The target is subunit IIA of a bacterial PTS sugar transporter, part of a relay that couples sugar uptake to phosphate transfer. Its binding site combines helices, loops and a little strand, and the 74-residue minibinder meets it mainly with its second and third helices.

Target sequence: MKIEDILNKQRTCVFLSSQNKKDIIAELIGLMVKDGLITDGRELLDSAMEREGLMSTGIGKGVAIPHGRTKGLKKMTGAFGLCRNKIDFGSLDGQPVQIFFFIATPQSIIADHVKALALVSRLLNREDIRARLLAADDPQKVMDIFMEAEKGEVR

Starting binder: MSTEEEFKEVLRKAKKFLKENKDEMSEDLKEATRFLISFIEYQLKNSPDDEDQAILAKFAFIDIVLYYIHGENN

In silico complex, binder last:
């Protein structure tokens, strides 16, 4: 599985404007609605907020990987966002978040969901990648950063 | 608890979960659980102090259990 299998520049925003956890997740889901992948993001938002209630998906070091499930998708997909504001996400290390990778998963899929979590976490745990992402000022640069990072890995 | 102990705890839980529930799990859920087990075993061998990957392992196990509890048909 590669990042380009689940993310494109249309579902990437380098200037998220929301100021709290729920609104950030809703804004990321909004990129998927705008891209035509789903017609109504309410089920996905409710699912993501239920998951957040169990344990924050703020994994630390300014990164969160919020995720939810919906019947409205045929395949797993994602949205990516950068927020200039530092968002209190309840992260496990107590730090605010600026880097968000949202994963939306069809109701019937779990193995590819776990594999996607592992992939995204592996890339976003690299400090050099986080620094480059924070400096990105357009969605294509974000996509280039992810694809370059994957090409540098033997597998 | 150390990062290595956190990996070992999730590994124990995932192996127990698979052993106790495999006859009622879908093939996809069994695959997800086996992937998590392999992931943790790889981390314990190569990077047992990787706190970020220990957090990921906890996330993945929560998602697997939540998926199972909600029922694969629901």

Every structure and binding outcome here is computed rather than measured. Each mutant carries substitutions in the binder and is compared with the baseline, the best design so far, which changes only when a mutant beats it.

Problem: On helix 2, D28 and A32 touch target I110 and A111, and D28 hydrogen-bonds to their backbone. What does D28M+A32L do?

Solution: It is predicted to weaken binding greatly. Both new residues touch only target I110, the backbone bonds vanish, and binder E31 loses its salt bridge to target K115. Either substitution could be responsible.

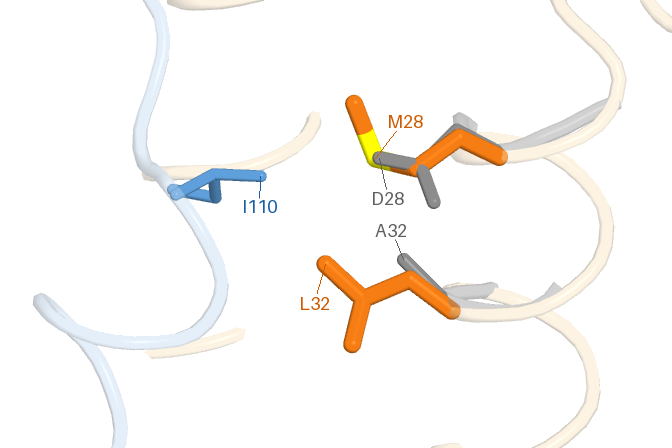
D28M+A32L near target I110, with the old binder overlaid on the new pose, old side chains gray, new ones orange and target residues blue. The close-ups each come from a single predicted structure, whose polar contacts are dashed; the text goes by what most predictions agree on, which may be fewer bonds.

Problem: Y67, on helix 3, rests against target R69, S108 and I110 and hydrogen-bonds to the S108 backbone. How does Y67N fare?

Solution: This mutant is a far poorer predicted binder. Asparagine keeps only target I110, probably because it lacks tyrosine's reach.

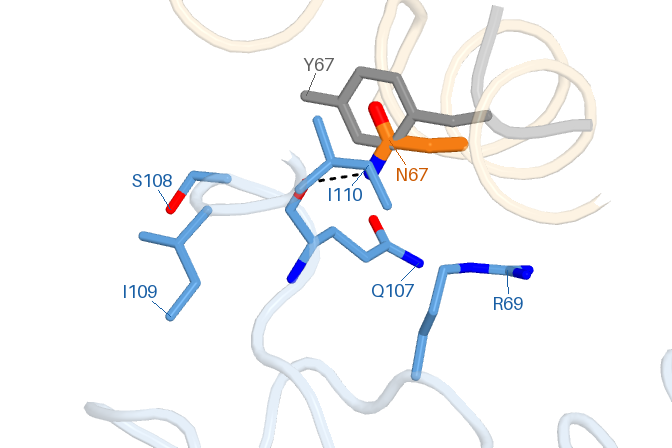
Y67N with target R69, S108 and I110.

Problem: D28 bonds to the target backbone, while its neighbor L29 touches target I110. What about D28L+L29I?

Solution: Predicted binding is much weaker. L28 meets target S108 and I110, but its side chain cannot hydrogen-bond, and I29 only grazes I110. The lost bonds may matter, though neither substitution is isolated.

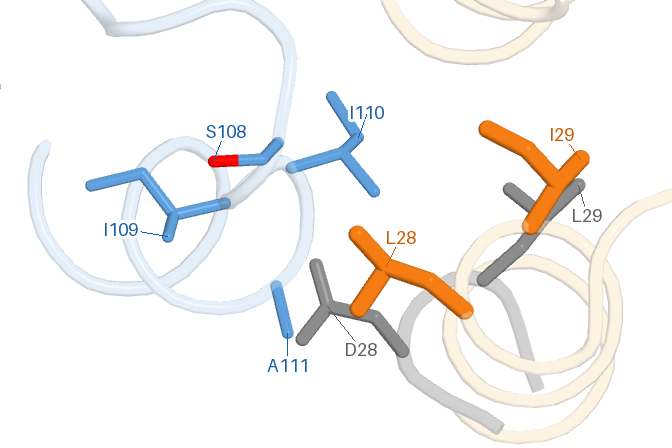
D28L+L29I beside target S108, I110 and A111.

Problem: The Y67 ring spans target R69, S108 and I110. What happens with the hydrophobic substitution Y67I?

Solution: It is predicted to weaken binding sharply. Isoleucine retains target R69 and I110 but loses S108. Like asparagine, it misses the backbone bond, suggesting that tyrosine's length and hydroxyl work together.

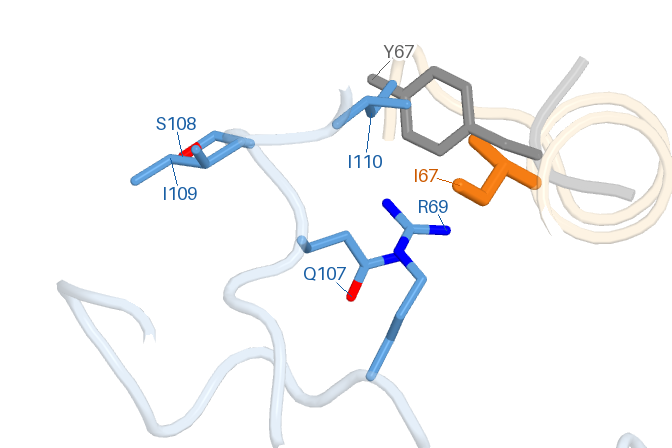
Y67I among target R69, S108 and I110.

Problem: F39, on helix 2, has no consistent target contact. What does adding a hydroxyl with F39Y do?

Solution: The mutant is a better predicted binder and becomes the baseline. Y39 touches target A118, while binder D50 and Q53 gain hydrogen bonds to target N125 and S121, respectively. The benefit may come from a small resettling of the interface.

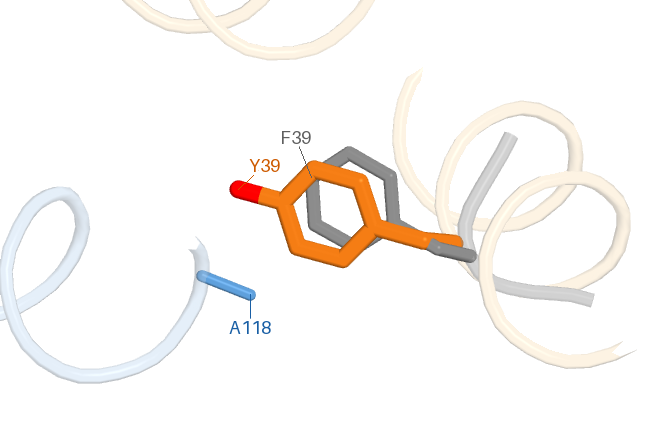
F39Y next to target A118.

Problem: A32 sits against target I110 and A111, and Y39 against target A118. How does A32L+Y39D compare?

Solution: It is a much poorer predicted binder. L32 keeps only target I110, D39 has no stable partner, and binder D28 loses its backbone bonds. Leucine may crowd a tight spot, while aspartate offers little nonpolar surface.

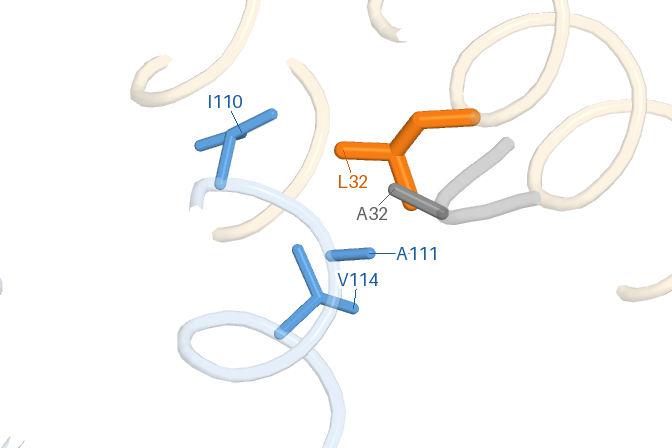
A32L facing target I110, A111 and V114.

Problem: D63, on helix 3, forms a salt bridge with target R51 and hydrogen bonds with target H67 and H113. What follows from D63N?

Solution: Binding is predicted to weaken greatly. The complex cannot be modelled reliably, so the new contacts are unknown. Asparagine is similar in size but neutral, which suggests that this arginine and histidine cluster needs a carboxylate.

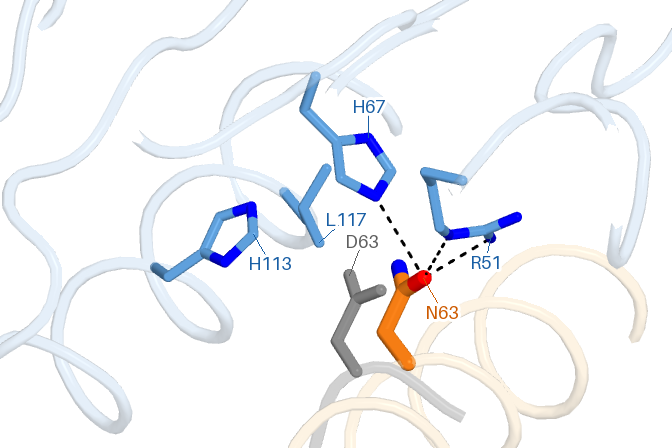
D63N with target R51, H67 and H113.

Problem: D28 bonds to the backbone of target I110 and A111, while E31 touches A111 and pairs with target K115. What is the effect of D28T+E31R?

Solution: The result is a far poorer predicted binder, with no trustworthy placement on the target. Threonine may fall short of the backbone, and arginine may repel the lysine, but their effects cannot be separated.

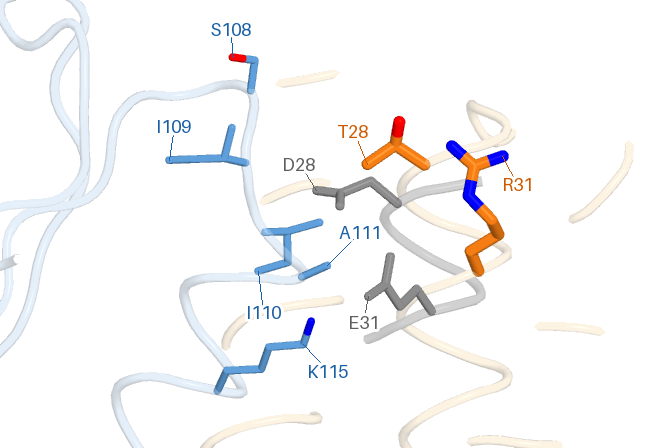
D28T+E31R near target I110, A111 and K115.

Problem: What if D28F alone replaces the aspartate that bonds to target I110 and A111?

Solution: Predicted binding weakens severely, and the binder's position is uncertain. This isolates position 28: aspartate probably accepts hydrogen bonds from exposed backbone amides at the start of a target helix, a role phenylalanine cannot fill.

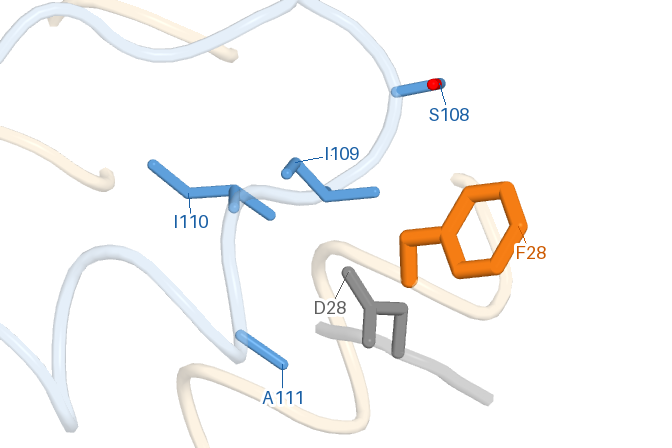
D28F beside target I110 and A111.

Problem: At opposite ends of helix 3, D52 forms a salt bridge with target K61 and G71 has no regular partner. How does D52V+G71V do?

Solution: The pair is predicted to strengthen binding, and both join Y39 in the baseline. V52 lies against target I59, K61 and N125, while V71 brushes target Q107. Nonpolar packing may outweigh the lost salt bridge, or replacing glycine may steady the helix.

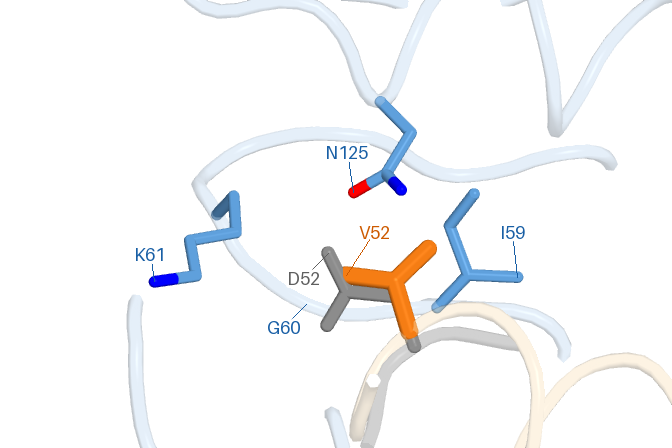
D52V among target I59, K61 and N125.

Problem: V71 just reaches target Q107. What does the larger ring of V71F bring?

Solution: Predicted binding is about the same, so V71 stays. Phenylalanine contacts target R69 and Q107, but extra contact at this edge seems to count for little.

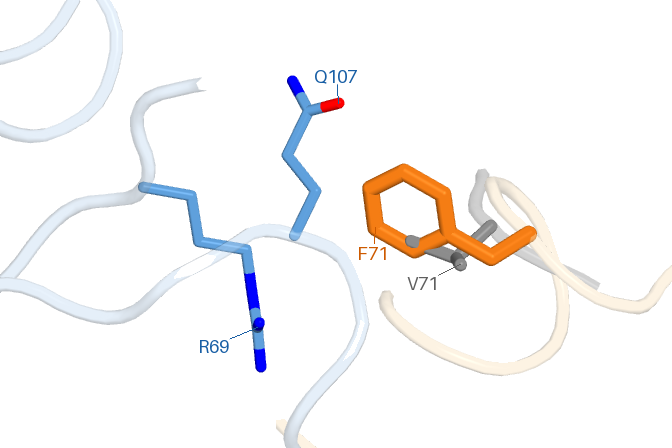
V71F with target R69 and Q107.

Problem: L66, on helix 3, leans on target L54. What happens when L66D introduces a charge?

Solution: The mutant is a comparable predicted binder, and the baseline keeps L66. Aspartate only skims target L54, but binder I62 now touches that leucine, perhaps compensating.

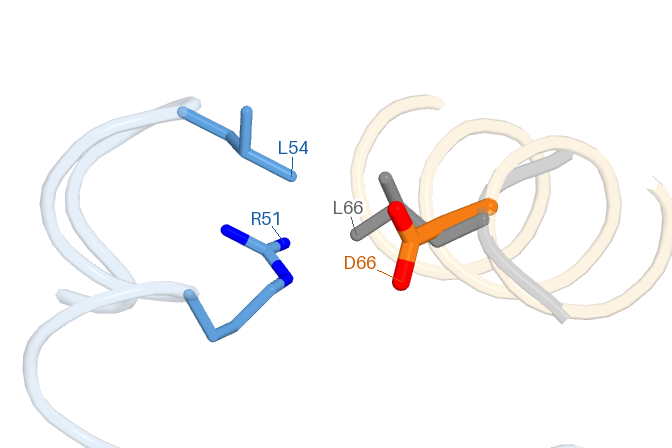
L66D near target R51 and L54.

Problem: N73 lies in the binder's terminal loop without a lasting target contact. Does N73Q change anything?

Solution: Predicted binding hardly moves, and N73 stays. Glutamine finds no partner either, as seems reasonable for a conservative substitution outside the interface.

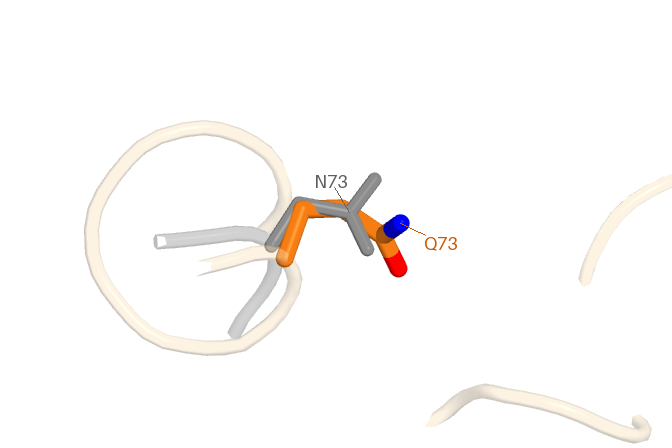
N73Q, with no target residue close enough to draw.

Problem: A32 touches target I110 and A111, and I55, on helix 3, touches target I59 and L92. Where does A32V+I55Y land?

Solution: It is a far poorer predicted binder. V32 adds target V114, and Y55 adds target M55 and a bond to the target's S56 backbone. However, binder D28 loses its backbone bonds, so the added bulk may displace a more valuable interaction.

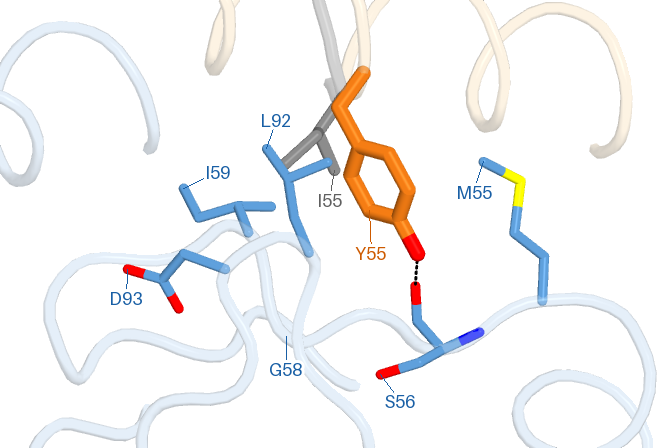
I55Y with target M55, S56, I59 and L92.

Problem: On helix 2, E31 meets target A111 and K115, and F35 covers target V114, K115 and A118. What does E31Y+F35Q do?

Solution: These substitutions are predicted to weaken binding greatly. Y31 keeps target A111 but loses the salt bridge, Q35 makes no lasting contact, and binder D28 loses its backbone bonds. Losing both charge pairing and hydrophobic cover probably loosens helix 2.

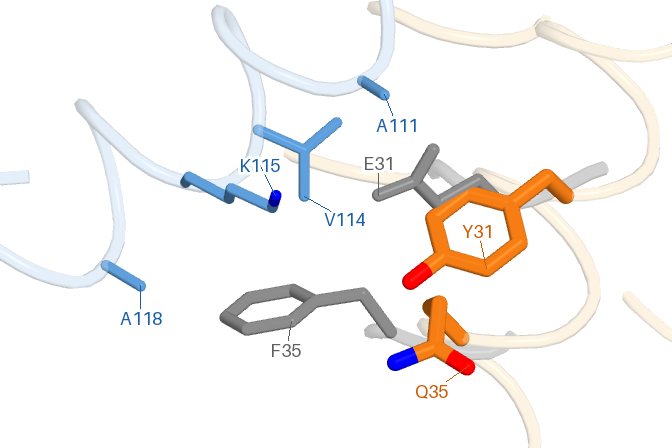
E31Y+F35Q along target A111, V114, K115 and A118.

Problem: Loop residue D50 hydrogen-bonds to target N125, and L56, on helix 3, nestles against target L117 and S121. How about D50L+L56N?

Solution: A much poorer predicted binder results. L50 has no stable partner, and N56 retains only target S121. The cost could come from the missing hydrogen bond, the lost packing against target L117, or both.

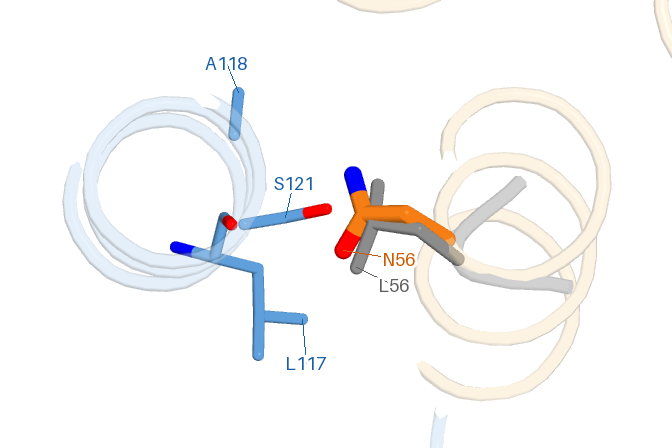
L56N facing target L117, A118 and S121.

Problem: Y39 touches target A118. What does reverting it with Y39F do in the current baseline?

Solution: Predicted binding is essentially unchanged, and Y39 stays. Phenylalanine also reaches target A118 here, although binder Q53 loses its bond to the target's S121 backbone. The hydroxyl's earlier advantage may depend on the surrounding sequence, which now includes V52 and V71.

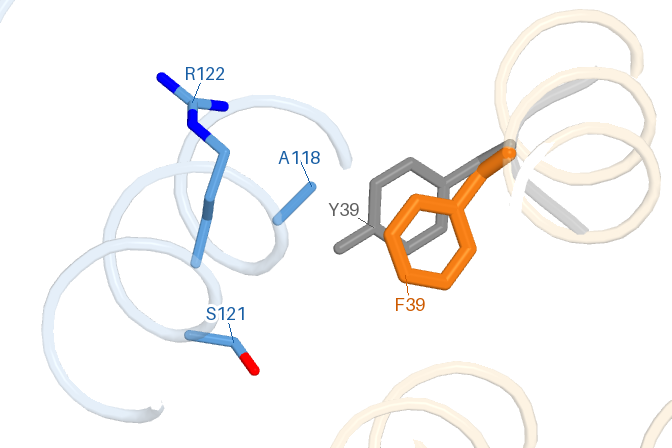
Y39F near target A118, S121 and R122.

Problem: I64, on helix 3, fits against target I110 and V114. What comes of I64Y?

Solution: It is predicted to weaken binding sharply. Tyrosine touches the same residues, but binder D28 loses its backbone bonds. The larger ring plausibly wedges that part of the interface apart.

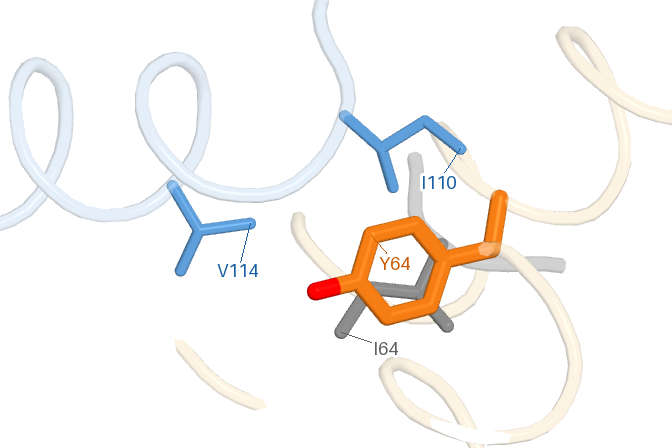
I64Y against target I110 and V114.

Problem: K58, on helix 3, lies against target M55. How does K58V compare?

Solution: It is a similar predicted binder, so K58 stays. Valine also touches target M55, suggesting that this contact needs some hydrocarbon surface but no positive charge.

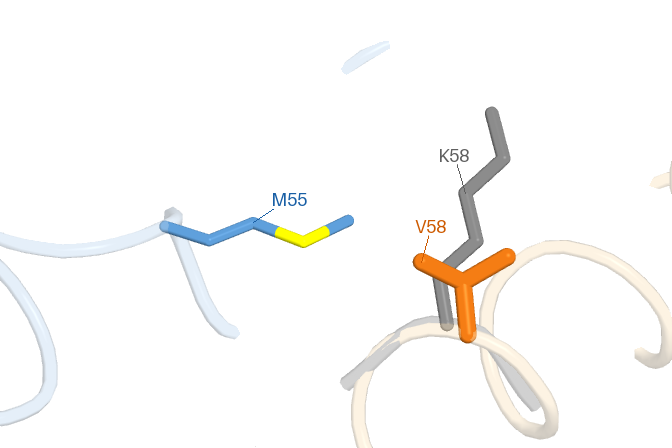
K58V beside target M55.

The best design overall carries F39Y+D52V+G71V. It is a far better predicted binder than the start, and its interface is modelled with confidence.

Final binder: MSTEEEFKEVLRKAKKFLKENKDEMSEDLKEATRFLISYIEYQLKNSPDDEVQAILAKFAFIDIVLYYIHVENN

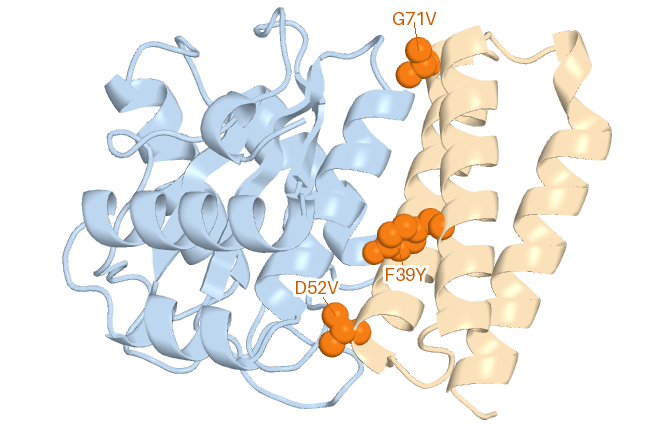
The final complex, with the target pale blue, the binder pale orange and the side chains that differ from the start as orange spheres.

So what does this target want? The predictions favor well-placed polar anchors on the binder: D28 for the backbone of target I110 and A111, D63 for target R51, H67 and H113, and Y67 for the backbone of target S108. Around these, they favor closely fitted hydrophobic residues, most clearly I64. A small residue at binder position 32, an acid at 31 and nonpolar side chains at 35 and 56 also look useful, though that evidence comes from paired substitutions.

The best predicted combination adds valines at binder positions 52 and 71 and an aromatic ring at 39, where tyrosine and phenylalanine perform alike once those valines are present. Binder positions 58, 66, 71 and 73 tolerate the alternatives tried against that design. Above all, the predictions argue against removing an anchor or adding bulk that pulls D28 off the target backbone, even when doing so creates contacts elsewhere.